Nanobody variants against a Streptomyces flavin reductase family protein

The surface covered by the binder centred on a stretch of β-strand in the target, a flavin reductase family protein from Streptomyces, and extended over a neighbouring helix and nearby loop residues. The binder was a nanobody (VHH) of 123 residues. Binding was never measured: all structures and outcomes here were computational predictions.

Target sequence: MTFHPMPRGGVVGEVSRDGLAEPISGDGLAESTIVSDRFHRFMRTWATGITVVTTRRAERLFGCTVTAFASVSLRPALLLVSLGRGSRTLAAVQEQGVFAVNVLSEDAAALADRFATMPGDRFATVPHRLVEGVPVLEEAMATAVCRVHSAVPVADHMLVLGHPVEYGDFRESRPLLRFDGRTTTARSLSSP

Starting binder sequence: EVQLVESGGGLVKPGGSLRLSCAASGFTVSTYAMAWFRQAPGKEREFVSAIVFESWTLYARSVKGRFTISRDNAKNSLYLQMNSLRAEDTAVYYCAANSNAQISVESSDYQYWGQGTLVTVSS

The predicted pose of the binder on its target:
């Protein structure tokens, strides 16, 4: 996942460096490259679960893999997902006003990759059912169907807050994780 | 200093169309989140639609597919095109603005409001 916290300025390309940040100038390429590299290294230290955000637009189903997911509030219950402004899934969430968050288990790495990278119909051969008009993935370890509560544009993304209105059954499983730029699994500490 | 003035309300038959306008002054509509709310007699004010950025929009389920929110930055104005009108759409319609560029279904998240324009859908 790459975010560009300095979205304007016409930065192109990426150059690896020793982590030294440079100021923004008339040549924004070098500054953006340095900041992006150190930002990327910082984010690799942060472990997250992996979700797939799914929705429907007219007769088509949309979904994308999302690691930028958080709980925001209990009263009211609010979840946060961050979606790229050019995302077809974001456009579908906008039109539908409803989306599902599908939390992935450790055995779903192929599903995570499919919803991150596959062109075309990502739902072909993927078991799902419609809940509140949007797809819920049968293979998810936990699911919540949310109505869009509010949304805030930030740089090249939209922060979307959803209010859960339906939950699927919860399955006992270890979560699929993103850590150190890799997809991995959770491991328990050794016990007697 | 911030003002929102709605216009375009009136009487229309079921199945008809109407276009509401909201003229804004004291700020630039493109930098705020803009919304329409409505209030039927004896009911709570309810969310209709909102727009932020160039075209990020949100609609209440009851109006989705029938209403279209838009804005004209050159005229500093917000619009609501209402098609396939039904009796339940009868309400006073309010224009609202949120300086935080946050669209929301909650009326309390909007700082500025117009006086409203009445839409009556009746045979």
């Amino acid at each position: 996942m790459t975010f560009h916290p300095m979205p304007r300025g016409g930065v192109v390309g990426e150059v690896s460096r020793d982590g030294l940040a440079e100021p923004i100038s008339g040549d924004g390429l070098a500054e953006s490259t340095i900041v992006s590299d150190r930002f990327h290294r910082f984010m690799r230290t942060w472990a997250t679960g992996i979700t797939v955000v799914t929705t429907r637009r007219a007769e088509r189903l949309f979904g994308c893999t999302v690691t930028a997911f958080a709980s925001v509030s209990l009263r009211p219950a609010l979840l946060l997902v961050s979606l790229g402004r050019g995302s077809r899934t974001l456009a579908a969430v906008q039109e539908q006003g409803v989306f599902a968050v599908n939390v992935l288990s450790e055995d779903a790495a192929a599903l995570a990759d499919r919803f991150a990278t596959m062109p075309g119909d990502r739902f072909a051969t993927v078991p799902h059912r419609l809940v509140e008009g949007v797809p819920v993935l049968e293979e998810a370890m936990a699911t919540a169907v949310c109505r869009v509560h509010s949304a805030v544009p930030v740089a090249d993304h939209m922060l979307v807050l959803g209010h859960p209105v339906e939950y699927g059954d919860f399955r006992e499983s270890r979560p699929l994780l993103r850590f150190d730029g890799r997809t991995t699994t959770a491991r328990s500490l050794s016990s007697p | 200093e911030v003002q929102l003035v709605e216009s375009g309300g009136g009487l229309v038959k079921p199945g008809g169309s109407l276009r509401l306008s909201c003229a804004a002054s004291g700020f630039t509509v493109s930098t705020y989140a803009m919304a329409w709310f409505r209030q039927a007699p004896g009911k709570e004010r309810e969310f209709v639609s909102a727009i932020v950025f160039e075209s990020w929009t949100l609609y209440a389920r009851s109006v989705k597919g029938r209403f279209t929110i838009s804005r004209d930055n050159a005229k500093n104005s917000l619009y609501l095109q209402m098609n396939s009108l039904r009796a339940e759409d009868t309400a006073v319609y309010y224009c609202a603005a949120n300086s935080n560029a946050q669209i929301s279904v909650e009326s309390s998240d909007y700082q500025y409001w117009g006086q409203g324009t009445l839409v009556t859908v009746s045979s």

Numbering runs sequentially along each chain and follows no antibody scheme. In the starting design, the binder's CDR3 loop lay along the target strand from His149 to Val152. CDR2 reached from target Pro153 and Arg85 across to Leu90 and Gln94 in the helix, and framework Lys64 hydrogen-bonded to the target backbone at Glu95 and Gln96. Each design was made from, and compared with, the best one so far, called the working design.

1. Computed against the starting design, p.Ile103Tyr was negative for binding. In CDR3, Ile103 had rested against target Ala151 and shared a backbone hydrogen bond with it. The tyrosine variant could not be placed reliably on the target. A large aromatic ring may fit poorly where two backbones come so close, and the starting sequence remained the working design.

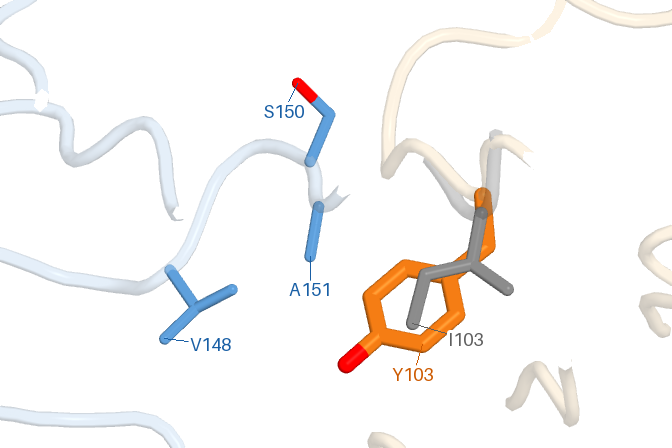
Binder p.Ile103Tyr, with the old side chain gray, the new one orange, and target Val148, Ser150 and Ala151 blue. Only one of the repeated predictions is pictured each time, with dashes for its possible hydrogen bonds; the discussion ignores those that don't recur across predictions.

2. In the variant with p.Phe53Met and p.Glu106His, predicted recognition of the target was poorer than in the working design. Phe53 in CDR2 had leaned on target Arg85 and Pro153, while Glu106 in CDR3 had lain against target His149. The mutations replaced a rigid ring with a flexible chain and removed a negative charge. No dependable arrangement of the complex emerged, so neither could be singled out, and both were dropped.

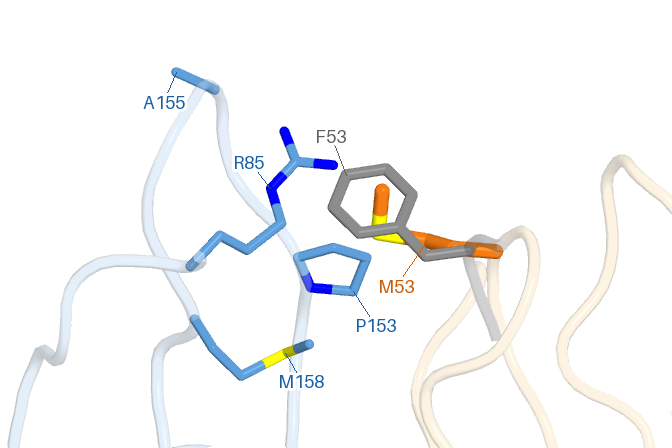
Binder p.Phe53Met beside target Arg85, Pro153, Ala155 and Met158.

3. The variant combining p.Trp56Val, p.Ala101Ile and p.Glu106Asn had lower predicted affinity than the working design. Trp56 in CDR2 had bridged the target's helix and strands, touching Leu90, Gln94, Ala151 and Met158. In CDR3, Ala101 had grazed target residues 151 to 153, and Glu106 had met target His149. Valine cannot cover the area of an indole ring, which offered one explanation, but the mutations came together and the new binding geometry was uncertain. None was kept.

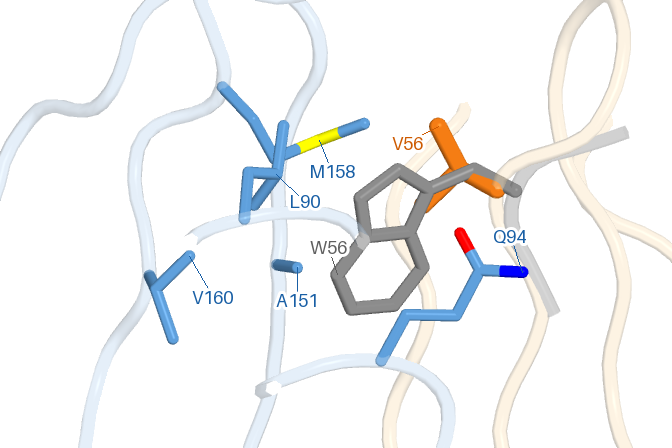
Binder p.Trp56Val, laid onto the earlier design's pose, with target Leu90, Gln94, Ala151 and Met158.

4. In this binder, p.Thr57Ile, p.Leu58Arg and p.Ile103Leu together were predicted to reduce binding. In CDR2, Thr57 had hydrogen-bonded to target Gln94 and Leu58 had covered target Val148, while Ile103 in CDR3 had paired with target Ala151. The model left the variant's position unresolved. Losing a hydroxyl, setting a charge beside a nonpolar valine, or shifting the side-chain branch at position 103 could each have contributed. The working design stood.

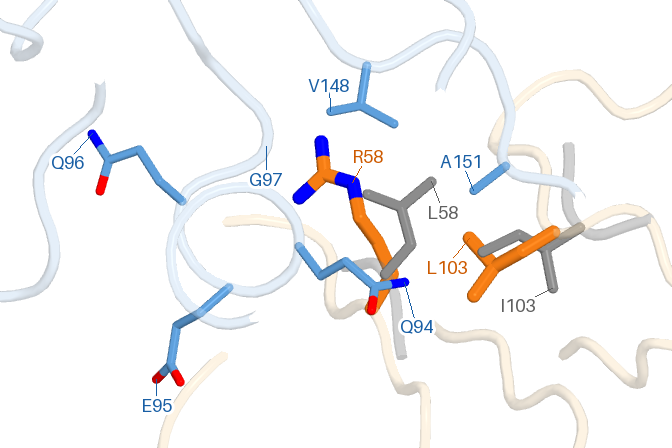
Binder p.Leu58Arg and p.Ile103Leu near target Gln94 to Gly97, Val148 and Ala151.

5. Computed against the working design, p.Ile103Val was flat for binding. Valine kept the backbone hydrogen bond to target Ala151 but lost the packing against it, and binder Gln102 lost its contact with target Val152. Like isoleucine, valine branches at the β-carbon and suits an extended backbone, which may explain why it was tolerated where tyrosine was not. The mutation was not adopted in this round.

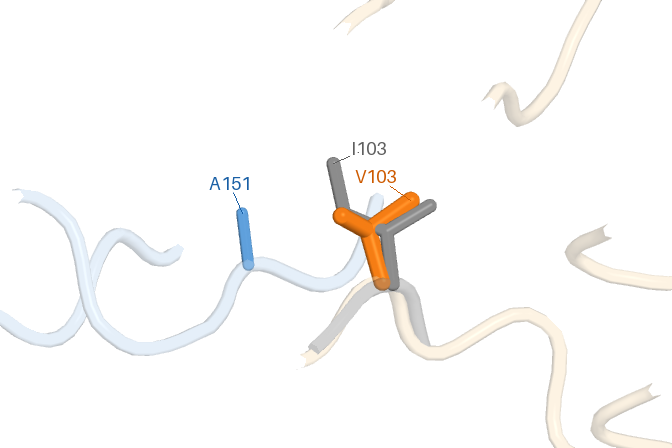
Binder p.Ile103Val opposite target Ala151.

6. In the p.Val52Tyr variant, modelled recognition of the target was poorer than in the working design. Val52 in CDR2 had made a compact nonpolar contact with the ring of target Pro153. With tyrosine there was no trustworthy placement from which to read new contacts. Crowding by the much larger side chain was a reasonable inference, and valine stayed.

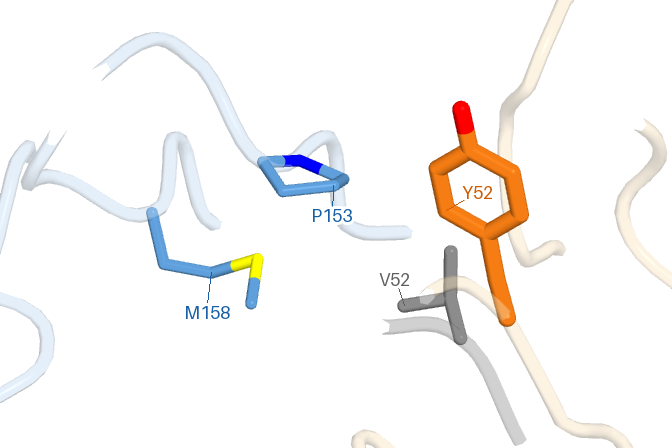
Binder p.Val52Tyr with target Pro153 and Met158.

7. For the variant carrying p.Phe53Leu, p.Ser55Ile and p.Ser104Phe, expected affinity was lower than for the working design. Binder Phe53 had contacted target Arg85 and Pro153, the backbone of Ser55 had hydrogen-bonded to target Gln94, and Ser104 had brushed target His149 and Ser150. Two small polar residues, one in each loop, became bulky and hydrophobic, which might have hindered the approach. The predicted complex was too uncertain to assign a cause, and the set was discarded.

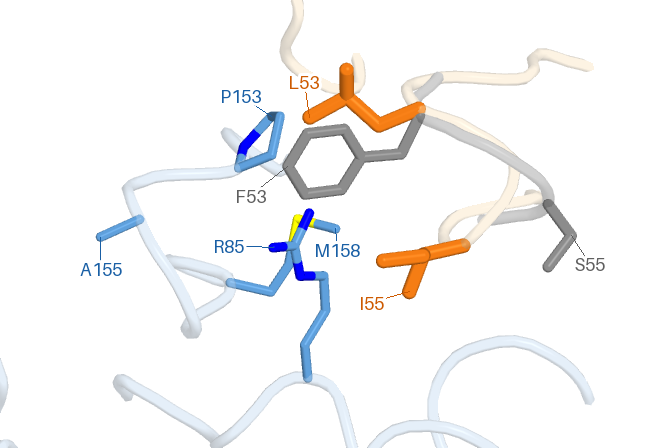
Binder p.Phe53Leu and p.Ser55Ile, laid onto the earlier design's pose, near target Arg85, Pro153 and Met158.

8. In this binder, p.Ile103Val, p.Glu106Asp and p.Asp109Asn together boosted predicted binding. All lay in CDR3. Val103 preserved the backbone bond to target Ala151 without the packing, the shorter Asp106 kept only a glancing contact with target His149, and Asn109 just reached that histidine, whereas Asp109 had had no steady partner. These contacts did not explain the gain. Since p.Ile103Val alone had been neutral, the benefit probably involved one or both of the other mutations. All three entered the working design.

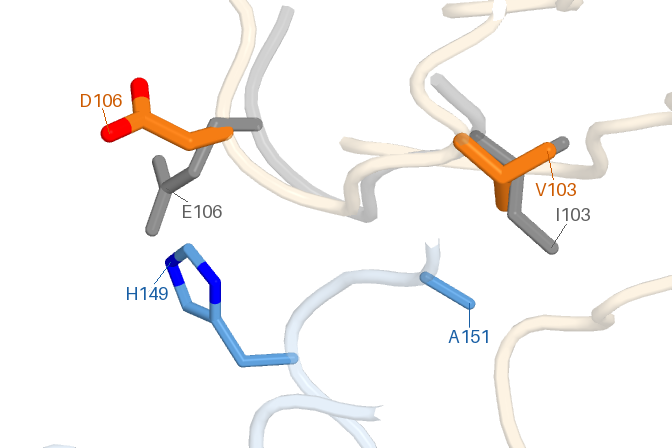
Binder p.Ile103Val and p.Glu106Asp alongside target His149 and Ala151.

9. Computed against the new working design, the combination of p.Trp56Thr, p.Ala101Val and p.Val103Asp was strongly negative for binding. Binder Trp56 had spanned target Leu90, Gln94, Ala151 and Met158, Ala101 had sat against target Pro153, and Val103 had bonded to the backbone of target Ala151. The variant found no convincing position. Removing the indole and putting a charged, poor strand-former at position 103 were both plausible costs, though neither was isolated. The mutations were left behind.

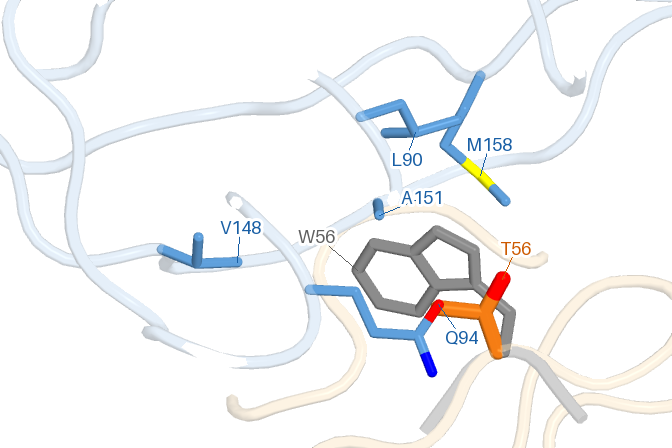
Binder p.Trp56Thr, laid onto the earlier design's pose, among target Leu90, Gln94, Ala151 and Met158.

10. In the variant with p.Leu58Met and p.Gln102Lys, predicted recognition improved over the working design. Met58 covered target Val148, as leucine had. Lys102 lay against target Ser150 and Val152, where glutamine had met only Val152, and binder Val103 gained packing against target Ala151. Both new side chains are long and flexible and may have settled more easily against the strand, although this design alone could not divide the credit. Both were carried forward.

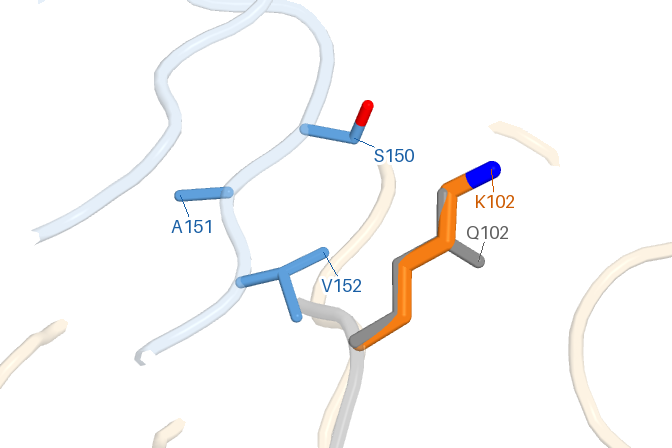
Binder p.Gln102Lys next to target Ser150, Ala151 and Val152.

11. Variant p.Met58Leu had much lower predicted affinity than the working design. The restored leucine still touched target Val148, but binder Val103 lost its packing against target Ala151. Because Lys102 stayed in place, this reversal isolated position 58 and showed that methionine mattered in this background. Its unbranched chain may fit over Val148 in a way that lets CDR3 sit closer. Met58 was retained.

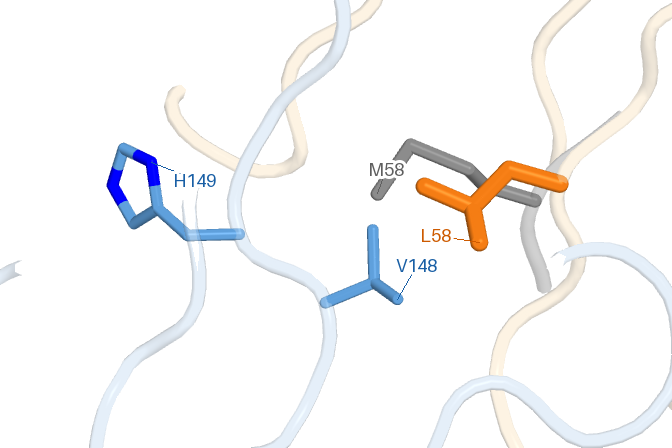
Binder p.Met58Leu beside target Val148 and His149.

12. In this binder, p.Phe53Leu greatly boosted predicted binding. Leucine met the same target residues as phenylalanine, Arg85 and Pro153, while binder Trp56 lost contact with target Leu90. The contacts gave no clear reason for so large a gain, though a smaller aliphatic group may have fitted more comfortably between the arginine and the proline. The same mutation had been part of design 7, whose loss therefore probably arose from its companions or the earlier background. Leu53 joined the working design.

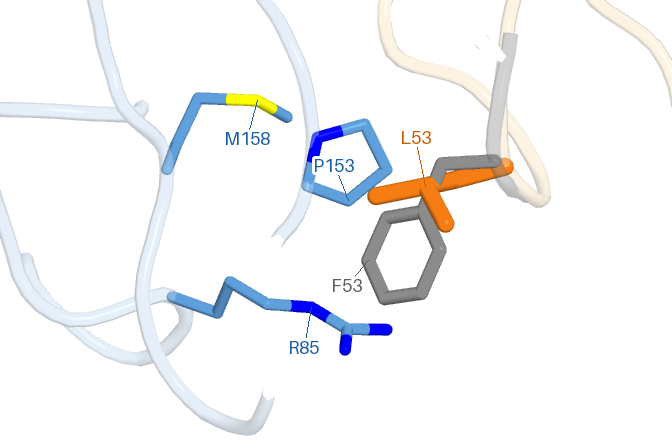
Binder p.Phe53Leu with target Arg85, Pro153 and Met158.

13. Computed against that working design, p.Ser55Arg with p.Ser104Ile was strongly negative for binding. Binder Ser55 had by now only skimmed target Gln94, and Ser104 had nestled against target Ser150. No reliable complex was obtained for the variant. As in design 7, both serines had been enlarged at once, suggesting that at least one site needed a small or neutral polar residue, without revealing which. Both serines stayed.

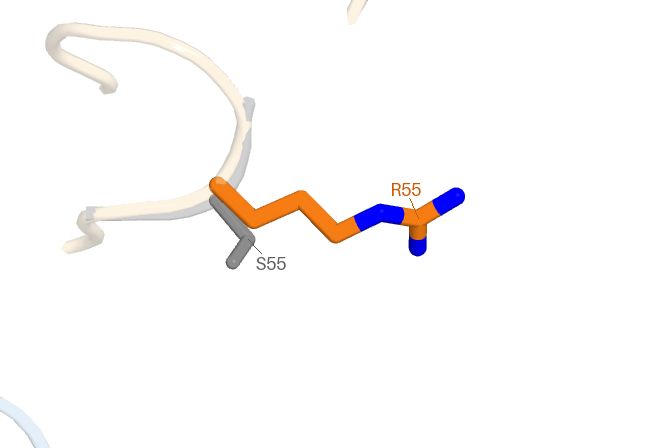
Binder p.Ser55Arg, laid onto the earlier design's pose, with no target residue close enough to be drawn.

14. In the variant with p.Leu53Ile, p.Lys102Arg and p.Ser104Gln, modelled recognition was far poorer than in the working design. Binder Leu53 had touched target Arg85 and Pro153, and Lys102 and Ser104 had both contacted target Ser150. The variant's placement was too doubtful to interpret. Isoleucine moved a branch toward the backbone, while arginine and glutamine added bulk around a single target serine, so a mismatch of shape was possible in either loop. None was adopted.

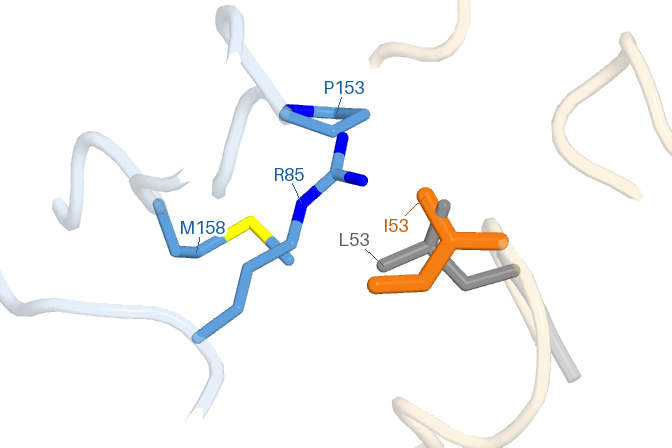
Binder p.Leu53Ile near target Arg85, Pro153 and Met158.

15. The variant pairing p.Ala101Leu with p.Lys102Leu had predicted affinity similar to that of the working design. Leu101 kept alanine's contact with target Pro153. Leu102 exchanged lysine's packing against target Ser150 for light touches along Ser150, Ala151 and Val152. Unless opposing effects cancelled, these CDR3 positions had some latitude, and a positive charge at 102 was not essential. The working design was unchanged.

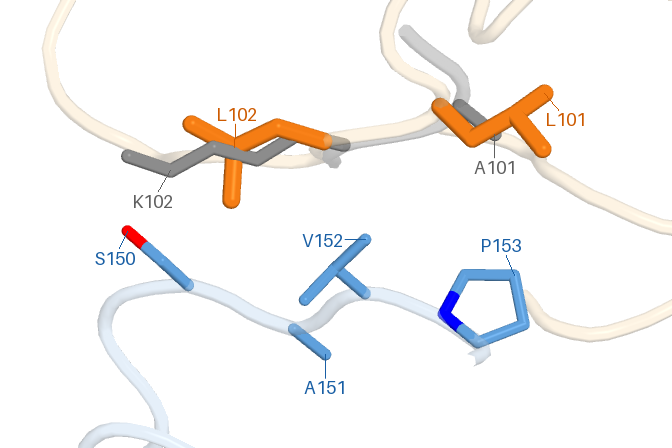
Binder p.Ala101Leu and p.Lys102Leu along target Ser150 to Pro153.

16. In this binder, p.Val105Asp sharply reduced predicted binding. Val105 in CDR3 had both lain against target His149 and shared a backbone hydrogen bond with it, whereas aspartate made only faint contact. Binder Arg61 also lost its packing against target Arg147, although Trp56 regained target Leu90. Aspartate is costly to remove from water and favors strands less than valine, which probably explains how a side-chain mutation undid a backbone bond. Val105 was kept.

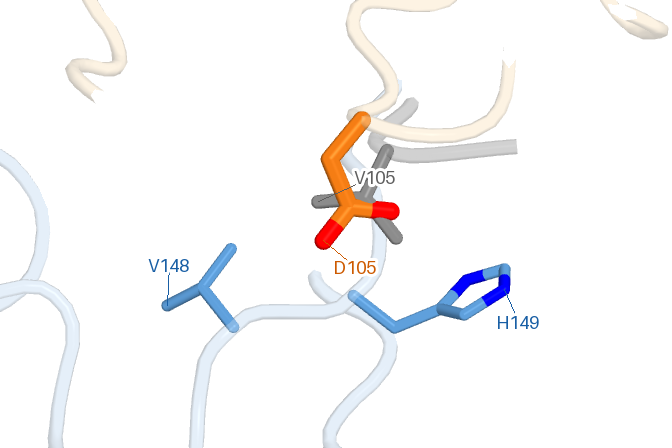
Binder p.Val105Asp opposite target Val148 and His149.

17. Computed against the working design, p.Val52Ile with p.Met58Leu was negative for binding. The two CDR2 positions kept their respective target partners, Pro153 and Val148, and Trp56 picked up target Leu90. In CDR3, however, Ala101 lost its packing against target Pro153, as did Ser104 against target Ser150. Design 11 made leucine at 58 the likelier cause, leaving the effect of Ile52 unknown. Neither mutation was carried forward.

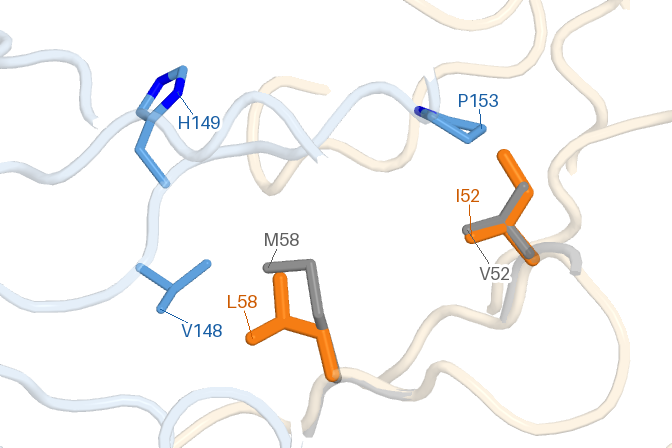
Binder p.Met58Leu and p.Val52Ile with target Val148, His149 and Pro153.

18. In the p.Trp56Met variant, predicted recognition was far poorer than in the working design. Binder Trp56 had contacted target Gln94, Ala151 and Met158, and with methionine the model could not settle on a binding mode. Unlike designs 3 and 9, this one changed the tryptophan alone. Hydrophobic character was apparently insufficient, and the broad, rigid ring was probably needed to span helix and strands. Trp56 remained.

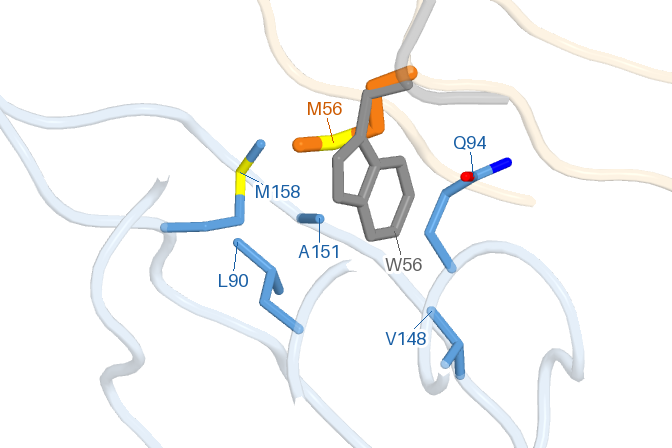
Binder p.Trp56Met, laid onto the earlier design's pose, among target Leu90, Gln94, Ala151 and Met158.

The best design overall was design 12, which carried p.Phe53Leu, p.Leu58Met, p.Gln102Lys, p.Ile103Val, p.Glu106Asp and p.Asp109Asn. Its predicted binding was far better than that of the starting design, and its interface was modelled with confidence.

Final binder sequence: EVQLVESGGGLVKPGGSLRLSCAASGFTVSTYAMAWFRQAPGKEREFVSAIVLESWTMYARSVKGRFTISRDNAKNSLYLQMNSLRAEDTAVYYCAANSNAKVSVDSSNYQYWGQGTLVTVSS

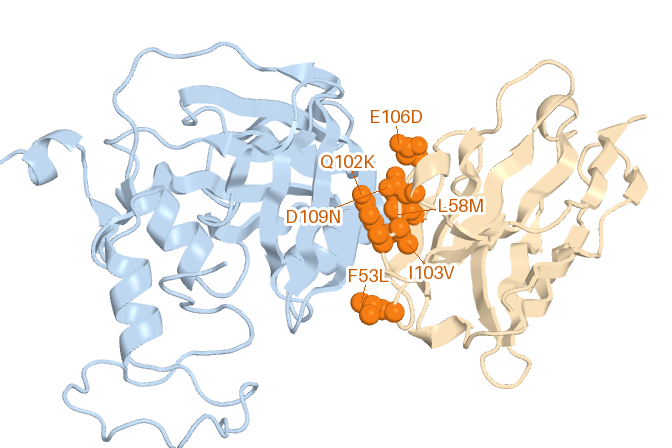
The whole final complex, with the target pale blue, the binder pale orange and the side chains that differ from the start as orange spheres.

Against this target, the predictions favored a CDR3 that paired its backbone with the target strand, binder position 103 with Ala151 and position 105 with His149. Nonpolar, β-branched residues suited this role: valine or isoleucine at 103, and valine at 105. In CDR2 they favored tryptophan at 56 across target Gln94, Ala151 and Met158, methionine at 58 over target Val148, leucine at 53 against target Arg85 and Pro153, and a compact valine at 52. Binder Thr57 and Lys64 supplied hydrogen bonds to the target helix, although neither was tested alone, and positions 101 and 102 appeared more tolerant.

The predictions argued against tyrosine at binder positions 52 or 103, aspartate at 105, leucine at 58 and loss of the ring at 56. Less directly, they also discouraged enlarging Ser55 and Ser104 together. At 53 and 58, hydrophobic residues with the same target partners differed greatly in predicted binding, so the favored binder appeared to be one that matched the shape of this surface while keeping its backbone pairing intact.